# Mutating a minibinder against the transcriptional regulator Xre

The target is the HTH-type transcriptional regulator Xre from Clostridium.

Target sequence: MNTFGDRFKKLRLSRNLTQEQLAEELNERYNYSFSKATISQYENNKRMPEMSAIMKIVDYFKTSLDYLFCNDSYVLKEMSGTYIVDNDLNCIDLEDALTMINNMVVNDKVKVENKELNEAQKQVLLNCLEIAVELVKRNALSKE

Starting binder sequence: MPKYEFNLSNPADRVLGLLLEIFAALFDNRYARGGKPFSSEREQRFAVRMMRLYIDLMEYLERQ

Predicted starting complex, target first:
């Protein structure tokens, strides 16, 4: 089965690097703090890299997020005999973005300054975000 | 994959940027202790779209 860890390990091995050597190269090139243990955790799917680390990995290996997240197969799948070559993945509706964030806030632990938000605080956050999106939508519709 | 051209004079792009910053923080918080897969293939594809836009935003901000 192809996982993030499997694809990440494949990229490392393609450069003939040990886990320690990869961490050292990434740290030197990007002034970052990878360790051998962290690389091992990524490869074994025990930990996902944070966004800033993902940006460096993508740049270092000249690879894609689709490859790393095993997302390339959906581009090749077709709707009823139609090949979907390019679903503009950079065109996001604000409502869809808000929906994704809502799902993450509801389903995950959310921390602010190392303090976990309770359900009431999560609801306040979600309400504020919804209001911000709604105000932009109303301003856009008023101007046509 | 075409790069999204942010224009932060546009209020919609400012709100999108805010949502992307919040998404990145939630992504990091979700995965601090281990890799948790998204609940569905569609959710994962959408999350990857948001990650691409976040990267485009960070590159835009770096050039400013």
């Amino acid at each position: 089965m192809n996982t993030f860890g499997d694809r990440f390990k494949k990229l490392r091995l393609s450069r003939n690097l040990t886990q320690e050597q990869l961490a050292e190269e990434l740290n030197e090139r990007y002034n970052y703090s990878f360790s051998k243990a962290t690389i091992s955790q990524y490869e074994n799917n025990k930990r996902m890299p944070e966004m800033s680390a993902i940006m460096k990995i993508v740049d270092y290996f000249k690879t894609s997020l689709d490859y790393l997240f095993c997302n390339d197969s959906y581009v090749l799948k077709e709707m009823s005999g139609t090949y979907i070559v390019d679903n503009d993945l950079n065109c996001i509706d604000l409502e869809d973005a808000l929906t994704m964030i809502n799902n993450m806030v509801v389903n995950d632990k959310v921390k602010v300054e190392n303090k976990e938000l309770n359900e009431a605080q999560k609801q306040v956050l979600l309400n504020c975000l919804e209001i911000a999106v709604e105000l932009v939508k109303r301003n856009a519709l008023s101007k046509e | 994959m075409p790069k999204y051209e942010f224009n932060l004079s546009n209020p919609a792009d400012r709100v999108l940027g805010l949502l992307l910053e919040i998404f990145a923080a939630l992504f990091d918080n979700r995965y601090a202790r281990g890799g948790k897969p998204f609940s569905s293939e569609r959710e994962q594809r959408f999350a990857v779209r948001m990650m691409r836009l976040y990267i485009d935003l960070m590159e835009y901000l770096e050039r400013q």

All structures and binding effects described here are computed predictions, and none has been measured.

## I22Y and M51V

What happens when the binder takes a larger side chain in helix 1, I22Y, and a smaller one in helix 2, M51V?

Result: Predicted affinity is about the same. Y22 keeps target L129 but trades I101 for L125, while V51 still touches target M51 and L65 but no longer reaches F69. The hydrophobic packing seems to rearrange without net benefit, and the starting design remains the running best.

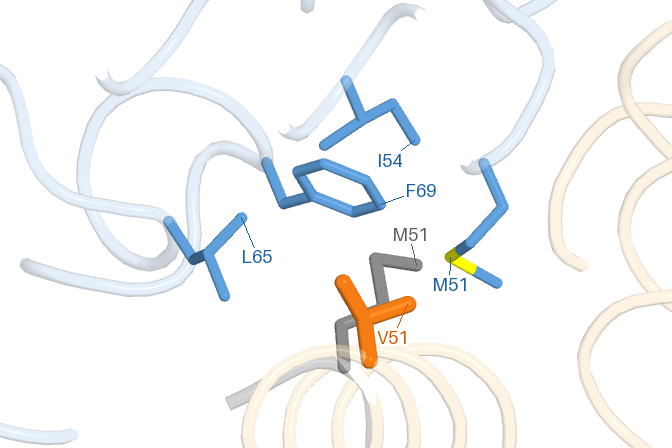
Binder M51V beside target M51, I54, L65 and F69, with the old side chain gray, the new one orange and target residues blue. In every panel, a dashed line is a polar contact in that particular model; the text follows the consensus of the predictions, so the two can differ.

## N29Y

How does the binder respond to N29Y, which replaces a small amide in helix 1 with an aromatic ring?

Result: The variant comes out level in the prediction and is set aside. N29 hydrogen-bonds to the backbone of target K109, whereas Y29 lies along K109, V110 and K111 and hydrogen-bonds to K111. Covering more surface may be worth little when much of it is flexible lysine.

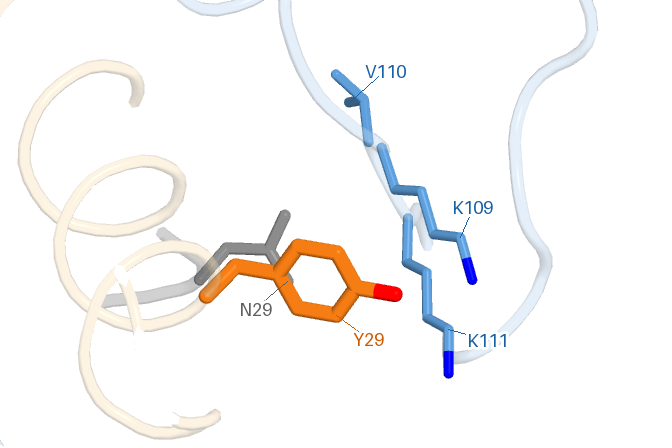
Binder N29Y with target K109, V110 and K111.

## F46V and Y54F

What comes of trimming two aromatic residues in helix 2 through F46V and Y54F?

Result: Predicted binding hardly changes, and neither mutation is kept. V46 retains target M100 but gives up I92, D96 and A97, and F54 rests on target M51 as the tyrosine does. Neither the ring at 46 nor the hydroxyl at 54 appears essential.

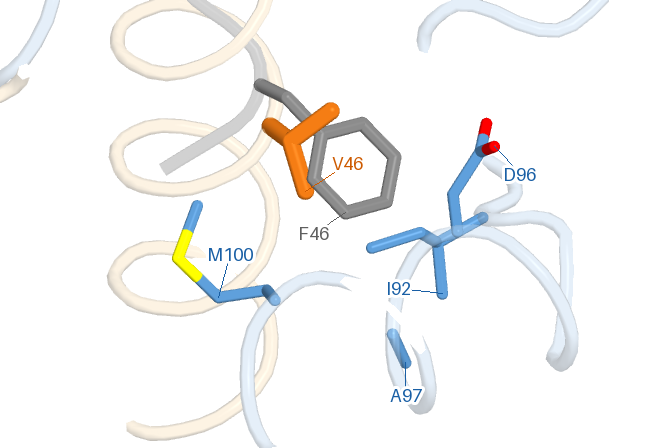
Binder F46V near target I92, D96, A97 and M100.

## G34W

Does it matter if G34W places a bulky ring in the loop between the helices?

Result: The mutation is computed to be neutral and is dropped. Glycine only grazes target K46, while tryptophan leans on K109. Elsewhere, binder A32 gains target E50 and binder V15 loses target L94, so gains and losses may cancel.

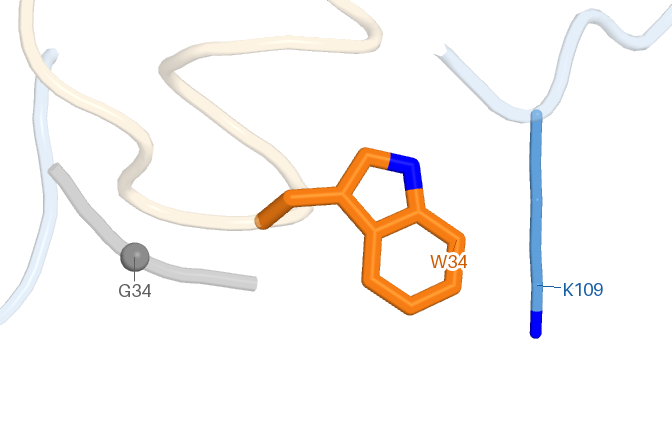
Binder G34W beside target K109, with the old binder laid onto the new pose.

## R33P

What does R33P do at the end of helix 1?

Result: The variant is predicted to bind more weakly and is discarded. It removes a positive charge close to target K111, which might seem helpful, but the proline variant cannot be placed reliably, so contacts offer no explanation. One possibility is that proline, with its constrained backbone and missing amide hydrogen, disturbs the end of the helix.

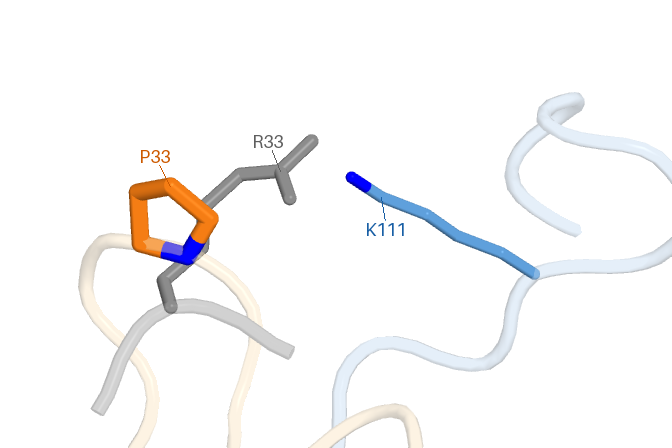
Binder R33P with target K111.

## F27Y

How much difference does one hydroxyl make when F27Y adds it to helix 1?

Result: The modelled interface improves, and this variant becomes the running best. F27 sits against target M48, M51, I54 and F69. Y27 keeps M51 and I54, adds E50 and hydrogen-bonds to the backbone of P49. Tyrosine probably suits this site because its ring covers hydrophobic side chains while its hydroxyl satisfies a nearby backbone group.

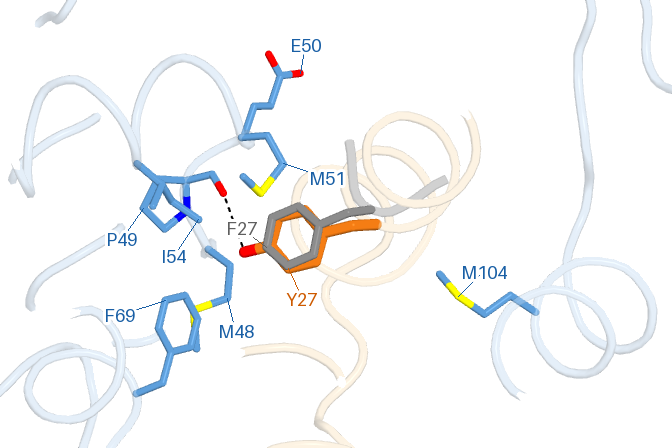
Binder F27Y among target M48, P49, E50, M51, I54 and F69.

## M50L

With Y27 in place, what follows from M50L, a branched side chain for a flexible one in helix 2?

Result: Predicted affinity holds steady, so methionine stays. Leucine keeps target I92 and loses A97, while binder R49 picks up target L89 and I92, perhaps making up the difference.

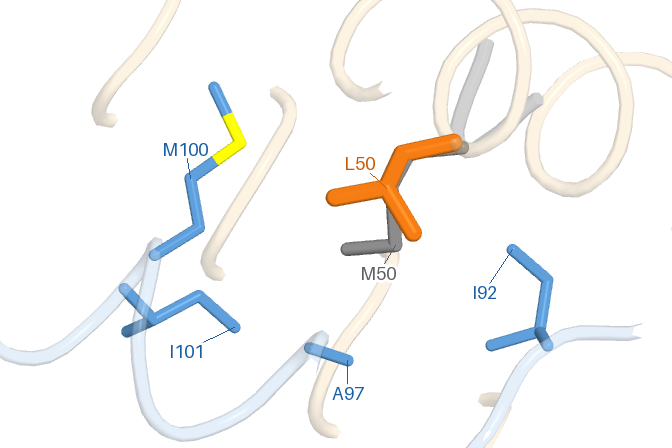
Binder M50L near target I92, A97, M100 and I101.

## F46Y

How does an added hydroxyl fare in helix 2, as F46Y?

Result: The variant ties with the running best in the prediction and is not kept. F46 touches target I92, D96, A97 and M100, but Y46 retains only D96. Unlike Y27, it gains no hydrogen bond to the target, suggesting that a hydroxyl needs a well-placed partner to pay off.

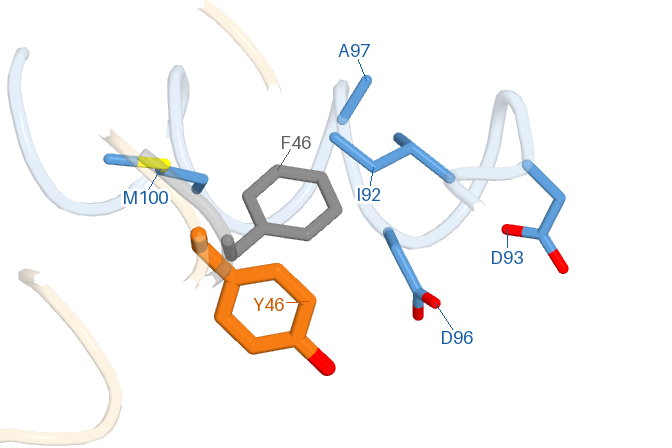
Binder F46Y with target I92, D93, D96, A97 and M100.

## Y4R and N29Q

What is the effect of Y4R in the N-terminal loop together with N29Q in helix 1?

Result: The pair comes out ahead in the prediction and joins Y27 in the running best. Y4 has no stable partner at this stage, whereas R4 hydrogen-bonds to target N90. The longer amide of Q29 bonds to the backbone of target K111 in place of K109, and binder R49 gains a salt bridge with target D96. Long polar side chains may reach their partners more comfortably, but neither mutation can be credited alone.

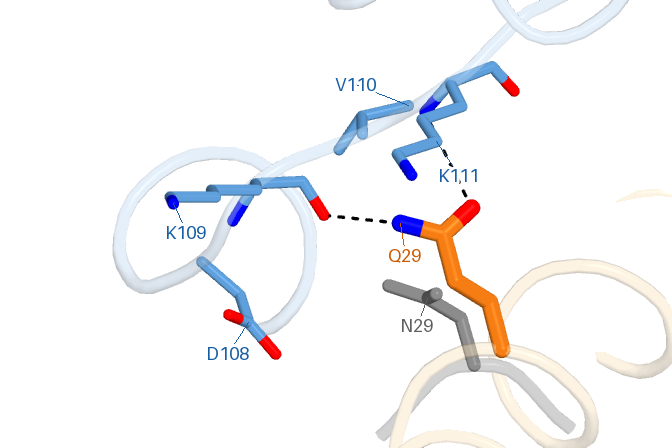
Binder N29Q beside target D108, K109, V110 and K111.

## Y31A and F46L

What if two rings are removed, by Y31A in helix 1 and F46L in helix 2?

Result: This variant is predicted to bind more tightly, and both mutations enter the running best. Y31 rests on target M104, while A31 sits against M48 and forms a backbone-to-backbone hydrogen bond with it. L46 settles onto target D96 and M100, which F46 by now only brushes. Binder P37 and F38 also gain target M48 and M100, respectively. Smaller side chains plausibly allow a closer fit, although their separate shares are unknown.

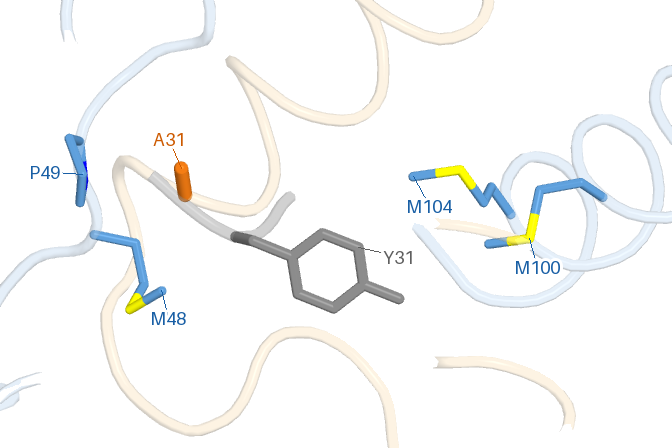
Binder Y31A with target M48, P49, M100 and M104.

## S9D and K36E

How do two acidic loop mutations, S9D and K36E, affect the design?

Result: Together they are computed to be neutral and are left behind. Position 9 has no lasting target contact before or after. E36, unlike the lysine, touches target T3 and hydrogen-bonds to the backbone of F4. Binder Q44 and V48 lose their hold on target F69, which may offset that gain.

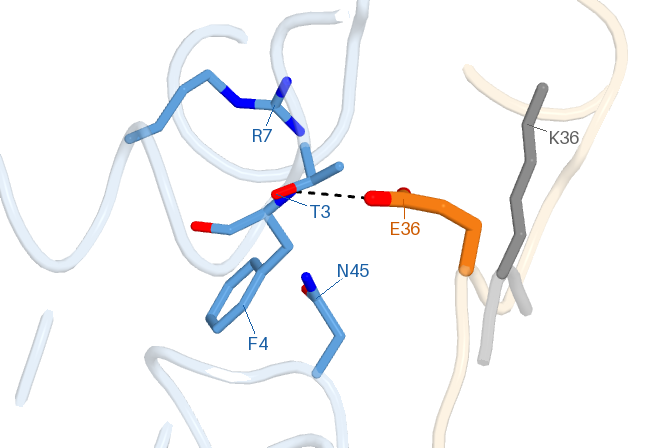
Binder K36E near target T3, F4, R7 and N45.

## L19M and R45E

What comes of L19M in helix 1 combined with a charge reversal, R45E, in helix 2?

Result: The modelled interface is about as good as before, and the running best stands. M19 keeps target A97 and I101 and exchanges L129 for L98 and V133, so it remains on hydrophobic surface. Position 45 only skims the target with either charge, which may be why the reversal is tolerated.

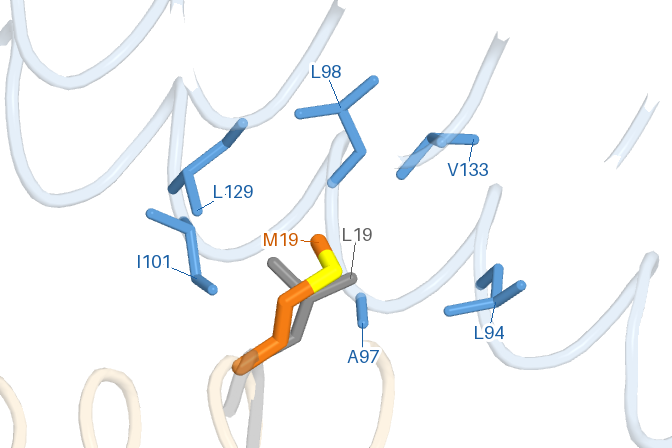
Binder L19M among target A97, L98, I101, L129 and V133.

## E43V

Does exchanging a charge for a hydrophobic group in helix 2, through E43V, make a difference?

Result: Predicted affinity is essentially unchanged, and glutamate stays. Valine keeps target M100 and adds N103, but binder L26 loses target I101 and V105. A sensible local match may be balanced by looser packing elsewhere.

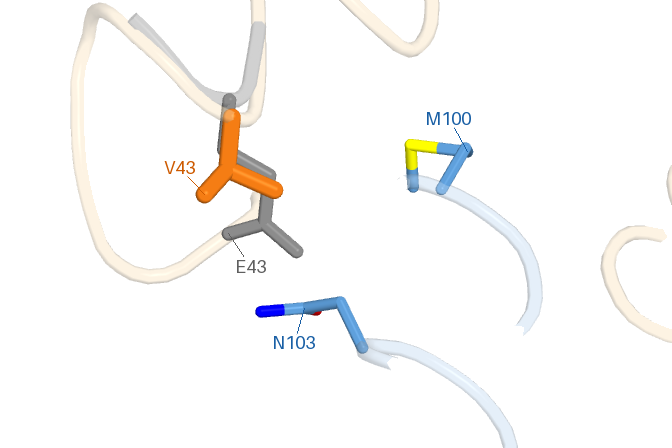
Binder E43V beside target M100 and N103.

## L26A and Q29G

What happens when L26A and Q29G cut back two side chains in helix 1?

Result: The variant draws level in the prediction and is not adopted. L26 touches target I101, M104, V105 and V110, of which alanine keeps just M104. G29 loses the hydrogen bond to the backbone of target K111. New packing by binder L18, L19 and I22 on target L129, V133 and L125, respectively, may compensate.

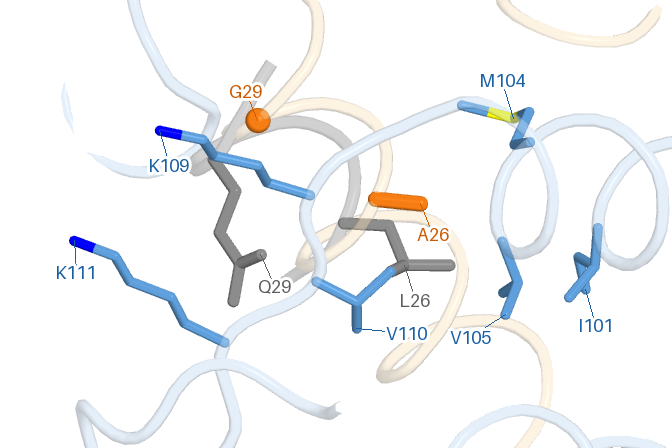
Binder L26A and Q29G with target I101, M104, V105, K109, V110 and K111.

## L26Y and Y27F

How does helix 1 take L26Y alongside Y27F, a return to the starting phenylalanine?

Result: Predicted affinity is far lower, and the running best is retained. Y26 touches only target M104, and F27 lacks the hydrogen bond to the backbone of target P49. Undoing the favorable F27Y probably contributes. Since A26 gives up the same contacts as Y26 without a net penalty in its variant, any further cost at 26 is more likely to come from tyrosine's bulk or polarity. The two effects are not separated here.

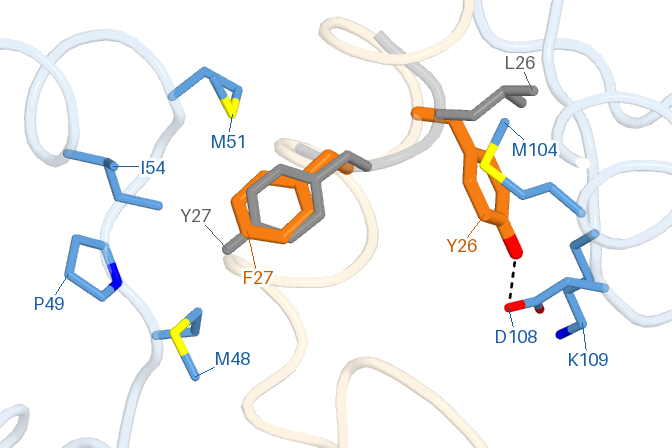
Binder L26Y and Y27F among target M48, P49, M51, I54 and M104.

## K36E

What does the loop mutation K36E do on its own?

Result: It makes no appreciable difference to predicted binding and is not kept. Neither lysine nor glutamate holds a steady target contact, so the earlier link to target T3 and F4 looks unreliable. Binder Q44 and V48 again lose target F69.

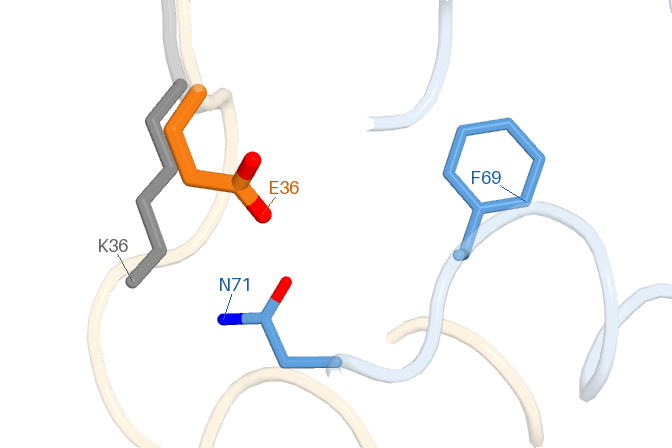
Binder K36E with target F69 and N71.

## P2Q and R49D

What follows from P2Q near the N-terminus and the charge reversal R49D in helix 2?

Result: The pair is computed to be neutral, leaving the running best as it is. Position 2 loses a faint contact with target L89. D49 still touches target I92 but forfeits arginine's salt bridge with D88, which suggests that this bridge contributes little.

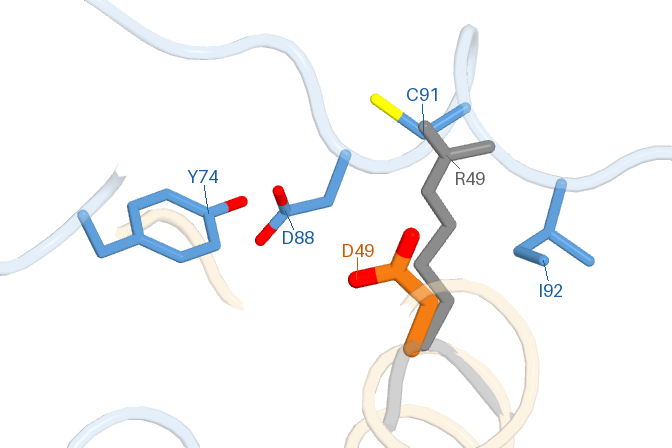
Binder R49D near target Y74, D88, C91 and I92.

## L19Y and Q29E

How does the design fare with a ring, L19Y, and an acid, Q29E, in helix 1?

Result: It is predicted to bind about as tightly as the running best and is passed over. Y19 keeps target A97, I101 and L129, adds L98 and V133, and hydrogen-bonds to the backbone of L129. E29 loses target K111, and binder L26 slips off target I101 and V105. These changes may cancel.

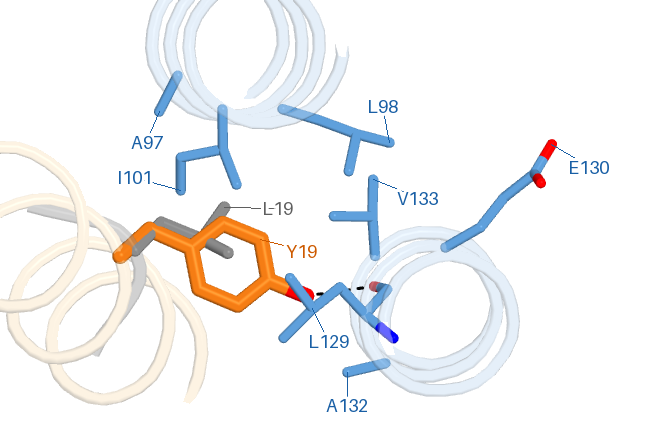
Binder L19Y among target A97, L98, I101, L129 and V133.

## I22V and L46V

What if each helix receives a shorter hydrophobic residue, through I22V and L46V?

Result: Predicted affinity barely moves, and neither mutation is carried forward. V22 still meets target I101 and L129, and V46 still meets target D96 and M100. Valine appears long enough to reach the same partners.

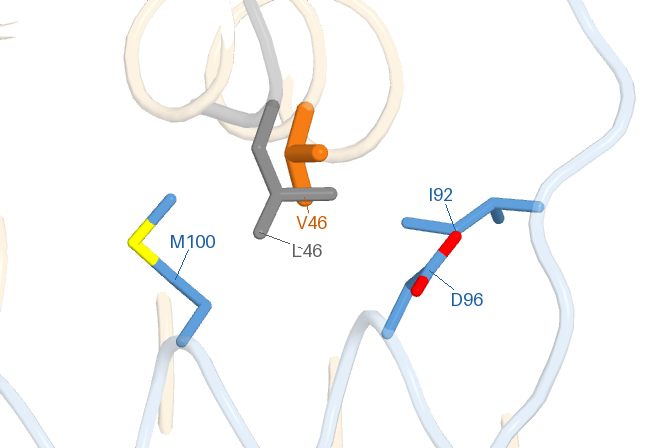
Binder L46V beside target I92, D96 and M100.

## The design with Y4R, F27Y, N29Q, Y31A and F46L

The overall best design carries these five mutations. It comes out far ahead of the starting design in the prediction, and its interface is modelled with confidence.

Final binder sequence: MPKREFNLSNPADRVLGLLLEIFAALYDQRAARGGKPFSSEREQRLAVRMMRLYIDLMEYLERQ

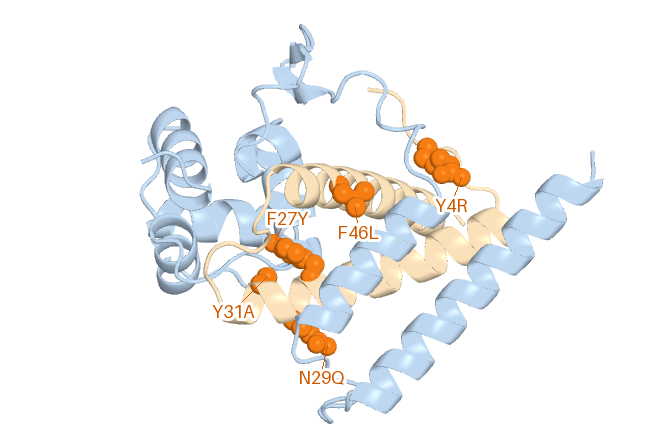
The final complex, with the target pale blue, the binder pale orange and side chains that differ from the start as orange spheres.

## What does this target want from a binder?

The predictions favor two helices with a broad hydrophobic face. In helix 1, binder V15, L16, L19, I22, F23 and L26 cover a target surface that includes L94, I101, M104 and L129. In helix 2, binder V48, M51, Y54, I55 and M58 cover target M51, M55, L65 and F69, while binder L46, M50 and L53 meet the stretch from target I92 to M100. Positions 19, 22 and 46 tolerate both aliphatic and aromatic side chains, and extra bulk there brings no evident gain.

Within that face, the predictions favor hydrogen bonds to the target's backbone. The clearest case is tyrosine at binder position 27, which reaches target P49 and is the only gain traced to a single mutation. Alanine at 31, against target M48, is favored together with leucine at 46. Glutamine at 29, reaching target K111, is favored together with arginine at 4, although the R4 bond does not persist in the final model and variants lacking Q29 can come out level.

The predictions argue against proline at binder position 33 and, most strongly, against tyrosine at 26 combined with loss of the hydroxyl at 27. They show no advantage for the variants that reverse charges at 36, 45 or 49.